Biochemist: The target is the flagellar biosynthesis protein FlgN from Oceanospirillum.

Target sequence: MKPELPSEIKQHLLDSIQNLKAIKLCLENEKLALQTRDLDQIESLAKQKEHCLEQIKGDIKARNSLISSMGFSIDEAGMESLIASLPEQHANALNKGWQQLVNLHNDIQQLNQANGMVINRGLQQVDMMLGIVQSGSNARTTKTYNAKGRSVATTSRIIGQA

Starting minibinder sequence: MSRVLTREERRSRARAARAELERRARRAGRRRRRRARRAARLFDEFVEDEPVSEWDASFYIELVLAL

Predicted starting complex, target first:
Amino acid sequence: MKPELPSEIKQHLLDSIQNLKAIKLCLENEKLALQTRDLDQIESLAKQKEHCLEQIKGDIKARNSLISSMGFSIDEAGMESLIASLPEQHANALNKGWQQLVNLHNDIQQLNQANGMVINRGLQQVDMMLGIVQSGSNARTTKTYNAKGRSVATTSRIIGQA
Amino acid sequence: MSRVLTREERRSRARAARAELERRARRAGRRRRRRARRAARLFDEFVEDEPVSEWDASFYIELVLAL
């Protein structure tokens, strides 16, 4: 057993949990921003999630490197085997951290799926209101700059103010 | 029962996710299209990157898709 292995696993778990908490917070804030239709906040949160994903990808690689260094499969069972291969005092503490990571993973999946359903519903509603599926597909690229929408103008005069 | 995905399986998963991104981007404004291009890059990297389990792949892919 490498003498540094227990501390390397601990540091990996701490870093991973920190990064998972960060993206979980982003998803919680995204849920609130969706409720208030705060588009600028949604965009800001998307950039923050992007940063978190870069860190999470690095964390996955680091975890898999640790698991494979001991010849275990790079999956959940391999991580459990890696931890179980350590002396009991280390294994018990590391299992608590791993369980926290697994719980965060599940929480994040649920939040992400729920937010995705809200976003998809919102896009569908906008498409229906504007008729974008019909008129957007045949005229909308760069054709929005003047009265070209006027050839579709009968629908566009719903609200022609300004 | 998580398992390690082959490169071909990663390519297949990324292709499906990219198709969904493209579908969303066709109906969206400039902000959404920029995010979709960034996500497509992340999928390309995912296909060429190191092996991962199905558990990690599903997690990562779903989060990238939601950008």

Structural biologist: All structures and binding effects here are computed by a model, not measured.

Biochemist: What happens when the binder takes arginine 27 to valine and arginine 38 to glutamate?

Structural biologist: Predicted affinity decreases sharply. Arg27 loses its salt bridge to target Asp127, and Arg38 its bridge to target Glu50, which glutamate would probably repel. The binder shifts, and its Arg31 also leaves target Asp40 and Glu43.

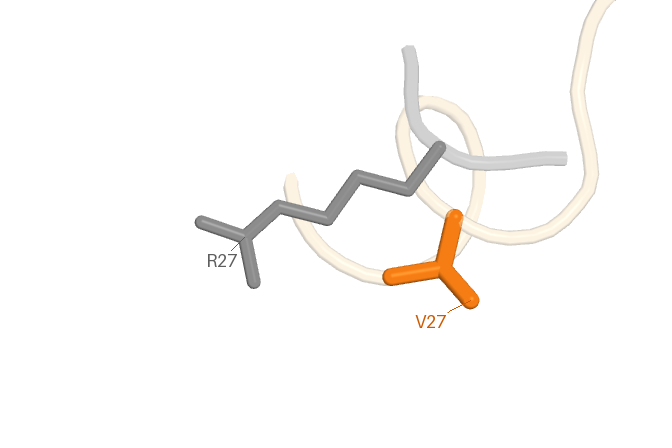
Arginine 27 to valine, with the old binder laid onto the new pose; close-ups show old side chains in gray, new ones in orange and any nearby target residues in blue. These views use one predicted model apiece and draw its polar contacts as dashes; only those that persist from model to model count as bonds in the text.

Biochemist: What about arginine 24 to serine with glutamate 62 to phenylalanine?

Structural biologist: That design is inferior by the score. Arg24 only grazes target Asn120, and serine makes no stable contact. Phe62 keeps the backbone hydrogen bond to target Asn112 and rests against Gln109 and Gln113, but loses glutamate's hydrogen bond to Gln113. A ring may suit these polar amides poorly, though neither mutation is tested alone.

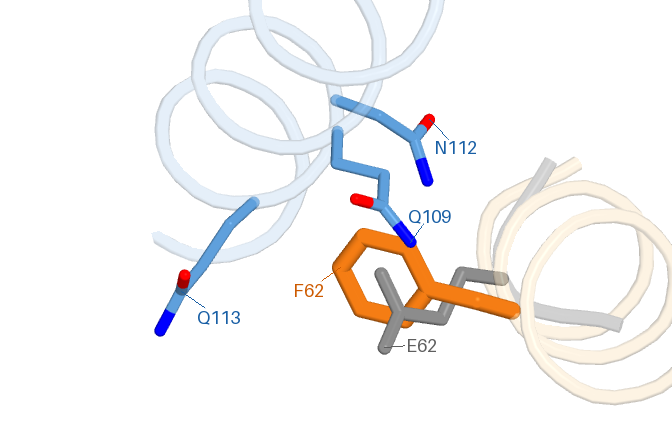
Glutamate 62 to phenylalanine, beside target Gln109, Asn112 and Gln113.

Biochemist: And arginine 24 to asparagine with phenylalanine 59 to leucine?

Structural biologist: The modelled interface deteriorates. Leu59 still meets target His105, Ile108 and Gln109, but no longer reaches Leu20, suggesting that the larger ring fills this site better. Position 24 again loses its faint contact, and the pose moves.

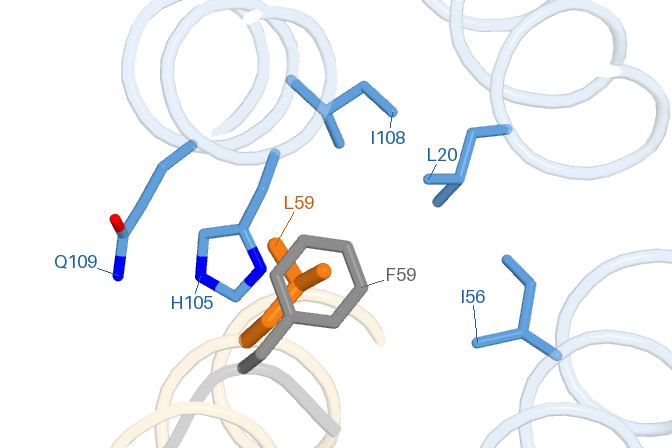
Phenylalanine 59 to leucine, among target Leu20, His105, Ile108 and Gln109.

Biochemist: How does arginine 27 to asparagine with leucine 63 to methionine fare?

Structural biologist: Predicted affinity is essentially unchanged, so the starting design remains the incumbent. Methionine, flexible and hydrophobic, meets target Ile23, Leu53, Ile108 and Asn112 just as leucine does. Asn27 gives up the salt bridge to target Asp127, which therefore looks dispensable.

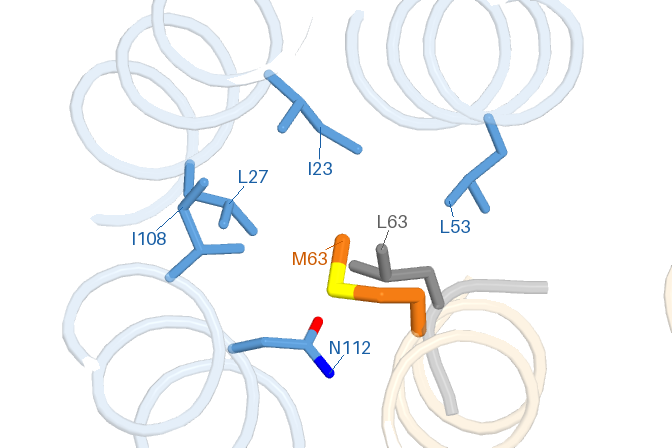
Leucine 63 to methionine, among target Ile23, Leu53, Ile108 and Asn112.

Biochemist: What comes of arginine 31 to alanine and tryptophan 55 to asparagine?

Structural biologist: By the model, this design is far less likely to bind, and it has no reliable placement on the target. In the incumbent, Trp55 on the third helix lies against target Glu76, Trp98, Val102 and His105, a surface that small, polar asparagine probably cannot cover. Alanine also removes the charge that pairs with target Asp40, so the blame may be shared.

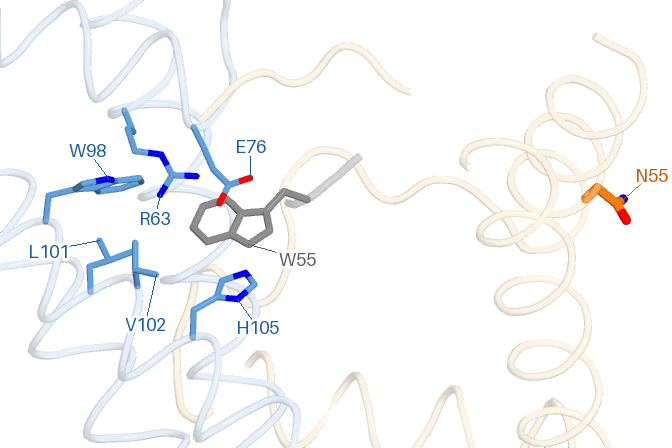
Tryptophan 55 to asparagine, laid onto the earlier pose near target Glu76, Trp98, Val102 and His105.

Biochemist: And proline 51 to leucine with tryptophan 55 to tyrosine?

Structural biologist: The predicted effect is strongly negative, again without a trustworthy pose. Tyrosine is aromatic, but may be too small to replace tryptophan's double ring. Pro51 only brushes target Asn64 and Ile74, though its rigidity could help shape the loop before the binder's third helix.

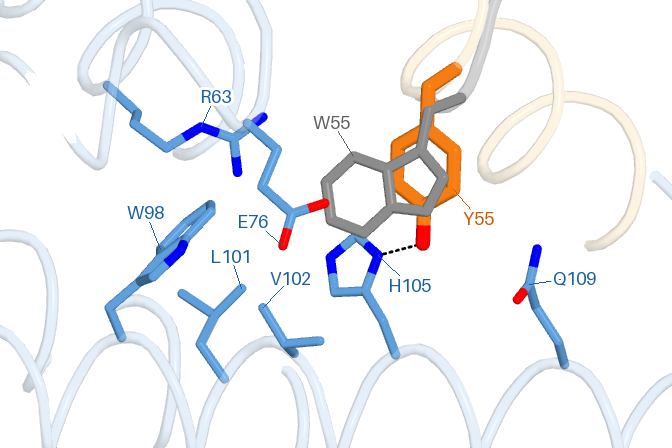
Tryptophan 55 to tyrosine, with target Glu76, Trp98, Val102 and His105.

Biochemist: What about arginine 13 to leucine, arginine 23 to glutamate and arginine 31 to glutamate?

Structural biologist: Predicted affinity decreases. Positions 13 and 23, on the first helix, have no lasting target contact before or after. Glu31 loses arginine's bridge to target Asp40 and puts a negative charge near Glu43, while binder Arg35 slips off target Ala46. Repulsion might contribute, but the three mutations cannot be separated.

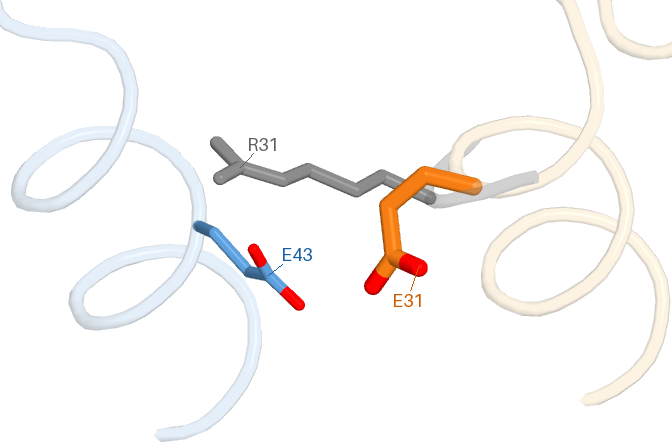
Arginine 31 to glutamate near target Glu43, with the old binder laid onto the new pose.

Biochemist: How about arginine 27 to glycine, phenylalanine 46 to leucine and tyrosine 60 to phenylalanine?

Structural biologist: The modelled interface improves greatly, and all three mutations pass into a new incumbent. Phe46, on the second helix, has no stable contact, whereas Leu46 settles against target Lys57, Ile60 and Lys61 as the pose shifts. Lysine's long carbon chain offers a plausible surface for leucine. Phe60 keeps tyrosine's contacts with target Leu53 and Lys57, without a hydroxyl that could be costly to bury. Gly27 forfeits the bridge to target Asp127.

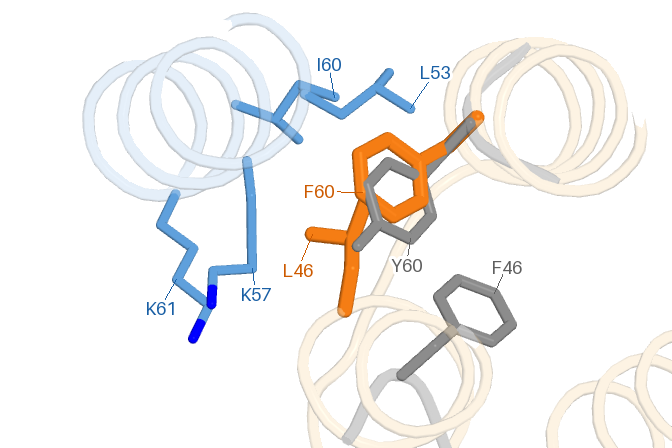
Tyrosine 60 to phenylalanine and phenylalanine 46 to leucine, with target Leu53, Lys57, Ile60 and Lys61.

Biochemist: On that incumbent, what do arginine 32 to valine, tryptophan 55 to asparagine and valine 64 to tryptophan do?

Structural biologist: The design is far inferior by the score. Asn55 merely skims target Glu76 and His105, losing tryptophan's contacts with Trp98 and Val102 and its hydrogen bond to His105. Position 32 loses only a marginal contact, and Trp64 grazes target Leu53 as valine does, so position 55 is the likeliest cause.

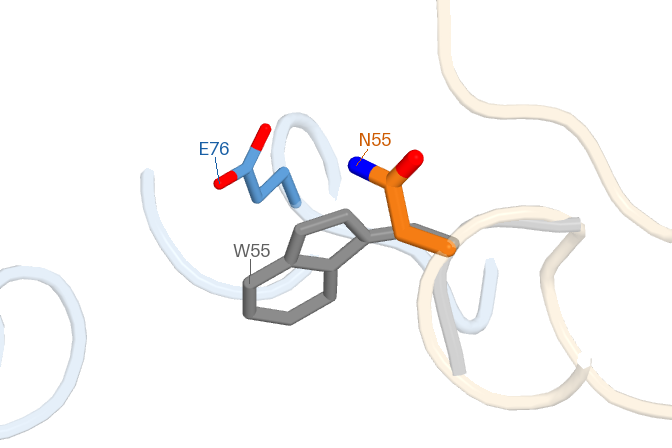
Tryptophan 55 to asparagine near target Glu76, with the old binder laid onto the new pose.

Biochemist: What if the mutations are leucine 46 to phenylalanine and phenylalanine 60 to tyrosine?

Structural biologist: The predicted effect is negative. Phe46 meets the same three target residues as leucine here, but Tyr60 loses target Lys57, and binder Glu45 loses a backbone hydrogen bond to target Lys61. Since the binder's Gly27 stays, this reversal supports Leu46 and Phe60 as a pair, without showing which matters more.

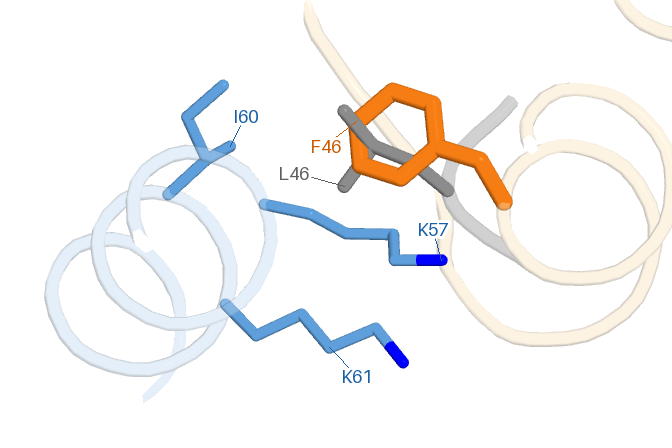
Leucine 46 to phenylalanine, beside target Lys57, Ile60 and Lys61.

Biochemist: And serine 2 to arginine with leucine 46 to glutamine?

Structural biologist: Predicted affinity decreases steeply, and no dependable pose emerges. The incumbent's Ser2 hydrogen-bonds to the backbone of target Glu76, where bulky arginine may not fit. Glutamine would bring a polar amide to leucine's hydrophobic contact with target Ile60. Either could be responsible.

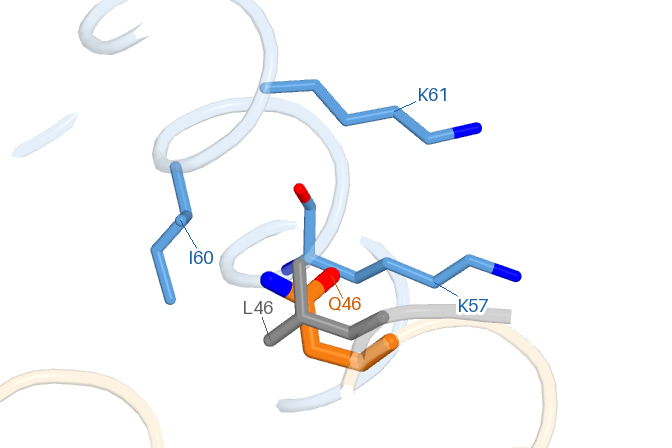
Leucine 46 to glutamine, with target Lys57, Ile60 and Lys61.

Biochemist: What about leucine 46 to tryptophan and alanine 66 to serine?

Structural biologist: The model finds this design less likely to bind. Trp46 retains target Lys57 but loses Ile60 and Lys61, suggesting it is too bulky to sit as leucine does. Ser66 turns alanine's faint contact with target Asn112 into a hydrogen bond, apparently without compensating.

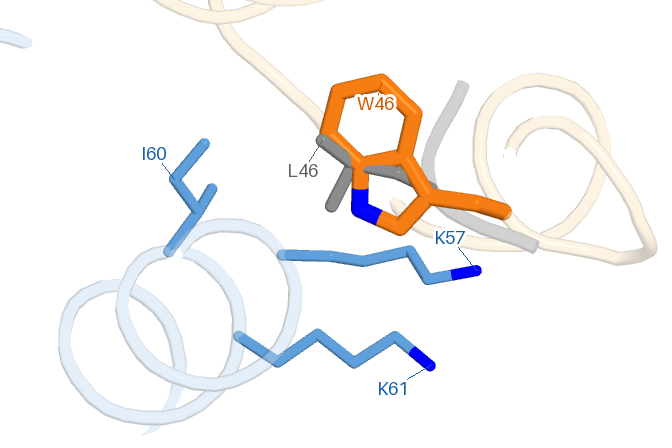
Leucine 46 to tryptophan, near target Lys57, Ile60 and Lys61.

Biochemist: How do tryptophan 55 to tyrosine and phenylalanine 60 to valine fare together?

Structural biologist: The modelled interface deteriorates severely. Tyr55 keeps target Glu76 and the hydrogen bond to His105, but misses Trp98 and Val102. Val60 keeps target Lys57 but misses Leu53. Both smaller side chains give up hydrophobic contact, which probably explains the result.

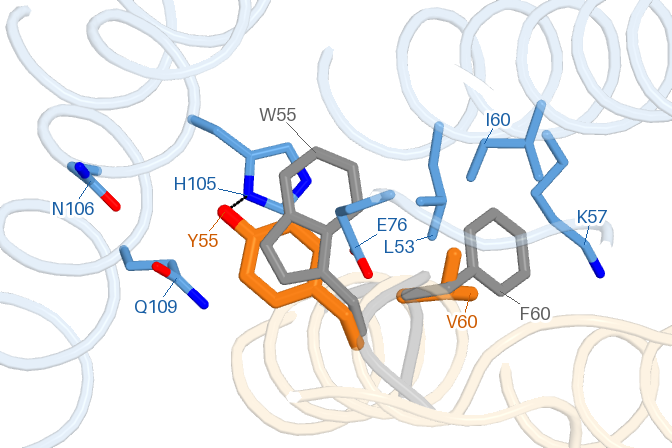
Tryptophan 55 to tyrosine and phenylalanine 60 to valine, with target Leu53, Lys57, Glu76 and His105.

Biochemist: What happens with glutamate 20 to tyrosine and arginine 31 to glutamate?

Structural biologist: Predicted affinity increases, and the incumbent takes on both. Tyr20 brushes target Arg157, where glutamate has no stable contact. Arg31 rests against target Glu43; Glu31 stays near that like charge but also meets target Lys47. In the shifted pose, binder Arg34 bridges to target Glu50, and binder Arg38 switches its bridge from Glu50 to Glu54. Glu31 also appears in an earlier, inferior design, so its effect may depend on context, or the gain may come from position 20.

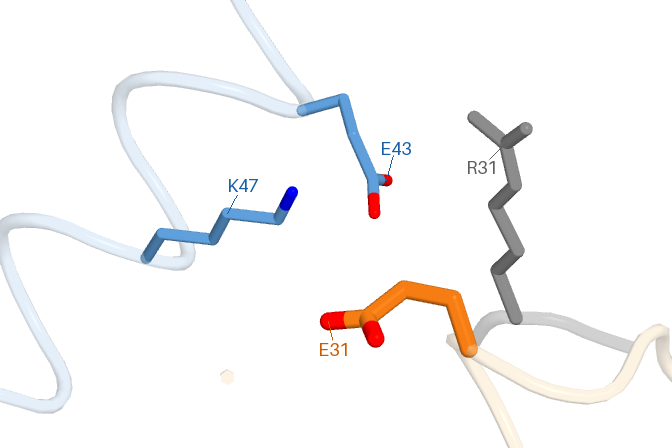
Arginine 31 to glutamate, beside target Glu43 and Lys47.

Biochemist: And isoleucine 61 to histidine with leucine 65 to glutamate?

Structural biologist: By the score, the design is about level with the incumbent, which stays. Position 61 has no steady partner either way, and Glu65 loses only leucine's glancing contact with target Arg157. Both seem to lie off the third helix's binding face.

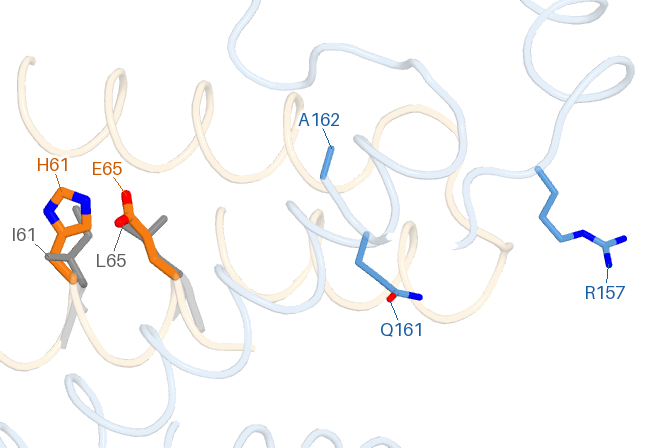
Leucine 65 to glutamate and isoleucine 61 to histidine, with target Arg157, Gln161 and Ala162.

Biochemist: What about tyrosine 20 to phenylalanine, phenylalanine 43 to isoleucine and isoleucine 61 to valine?

Structural biologist: The predicted effect is neutral, and none is kept. The three new side chains make no lasting target contact, so Tyr20's light touch on target Arg157 appears unnecessary. Binder Arg38 moves its bridge from target Glu54 back to Glu50, suggesting that either partner serves.

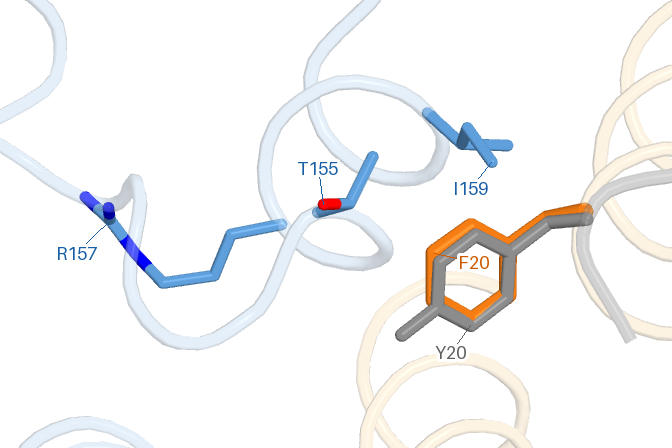
Tyrosine 20 to phenylalanine, near target Thr155, Arg157 and Ile159.

Biochemist: What do alanine 16 to threonine, arginine 34 to asparagine and phenylalanine 59 to arginine give?

Structural biologist: This design is much less likely to bind, by the model, and cannot be placed with confidence. Arg59 would bring a charge to phenylalanine's largely hydrophobic site at target Leu20, His105 and Ile108, a plausible cause. However, Asn34 also removes the charge that pairs with target Glu50. Ala16 has no stable contact to lose.

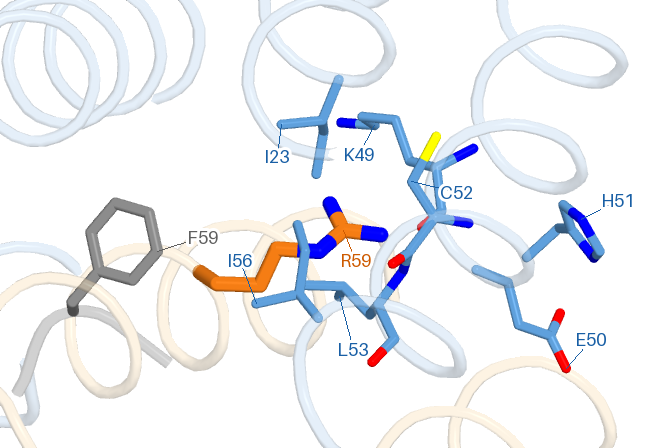
Phenylalanine 59 to arginine, laid onto the earlier pose, with target Ile23, Lys49, Glu50, Leu53 and Ile56.

Biochemist: And arginine 13 to leucine, isoleucine 61 to valine and glutamate 62 to alanine?

Structural biologist: Predicted affinity holds about steady, so the incumbent stands. Ala62 loses the hydrogen bond to target Gln113, but keeps the backbone bond to Asn112 and meets Val126. From previously unengaged positions, Leu13 reaches target Met129 and Val133, and Val61 grazes Met129. These contacts may offset the loss, or glutamate's side chain may matter little.

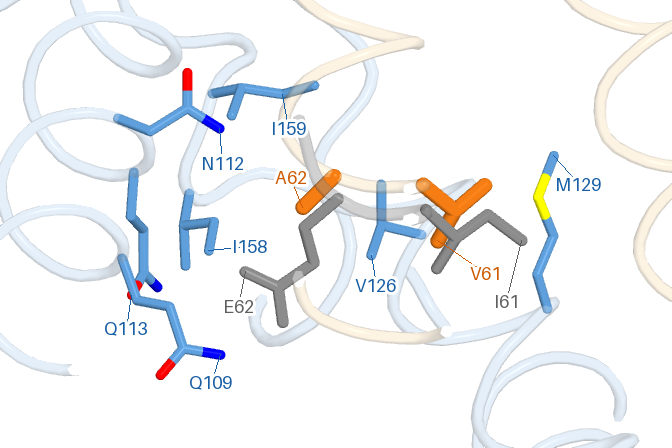
Glutamate 62 to alanine and isoleucine 61 to valine, with target Asn112, Gln113, Val126 and Met129.

Biochemist: Which design is best overall?

Structural biologist: The one carrying glutamate 20 to tyrosine, arginine 27 to glycine, arginine 31 to glutamate, phenylalanine 46 to leucine and tyrosine 60 to phenylalanine. It is far superior to the start by the score, and its interface is predicted with confidence.

Its sequence: MSRVLTREERRSRARAARAYLERRARGAGRERRRRARRAARLFDELVEDEPVSEWDASFFIELVLAL

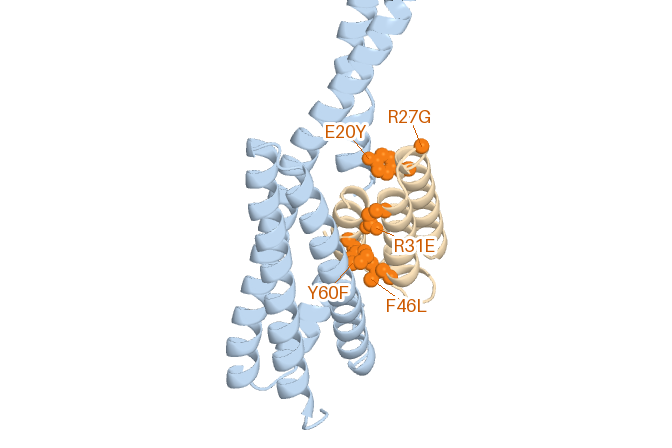
The whole final complex, with the target pale blue, the binder pale orange and side chains that differ from the start as orange spheres.

Biochemist: So what does this target want from a binder?

Structural biologist: The predictions favor a hydrophobic face on the binder's third helix. That means tryptophan at 55 against target Trp98, Val102 and His105, phenylalanine at 59 reaching target Leu20, and phenylalanine at 60 on target Leu53 and Lys57. Leucine or methionine suits 63, beside target Ile23 and Ile108. On the second helix, they favor leucine at 46 against target Ile60, with arginines at 34, 35 and 38 facing target Glu43, Glu50 and Glu54. Binder positions 27, 61 and 65 look tolerant.

The predictions argue against shrinking the rings at 55, 59 or 60, placing a charge at 59, putting a bulky or polar residue at 46, and reversing the charge at 38. Because the mutations come in groups, each of these preferences is an inference.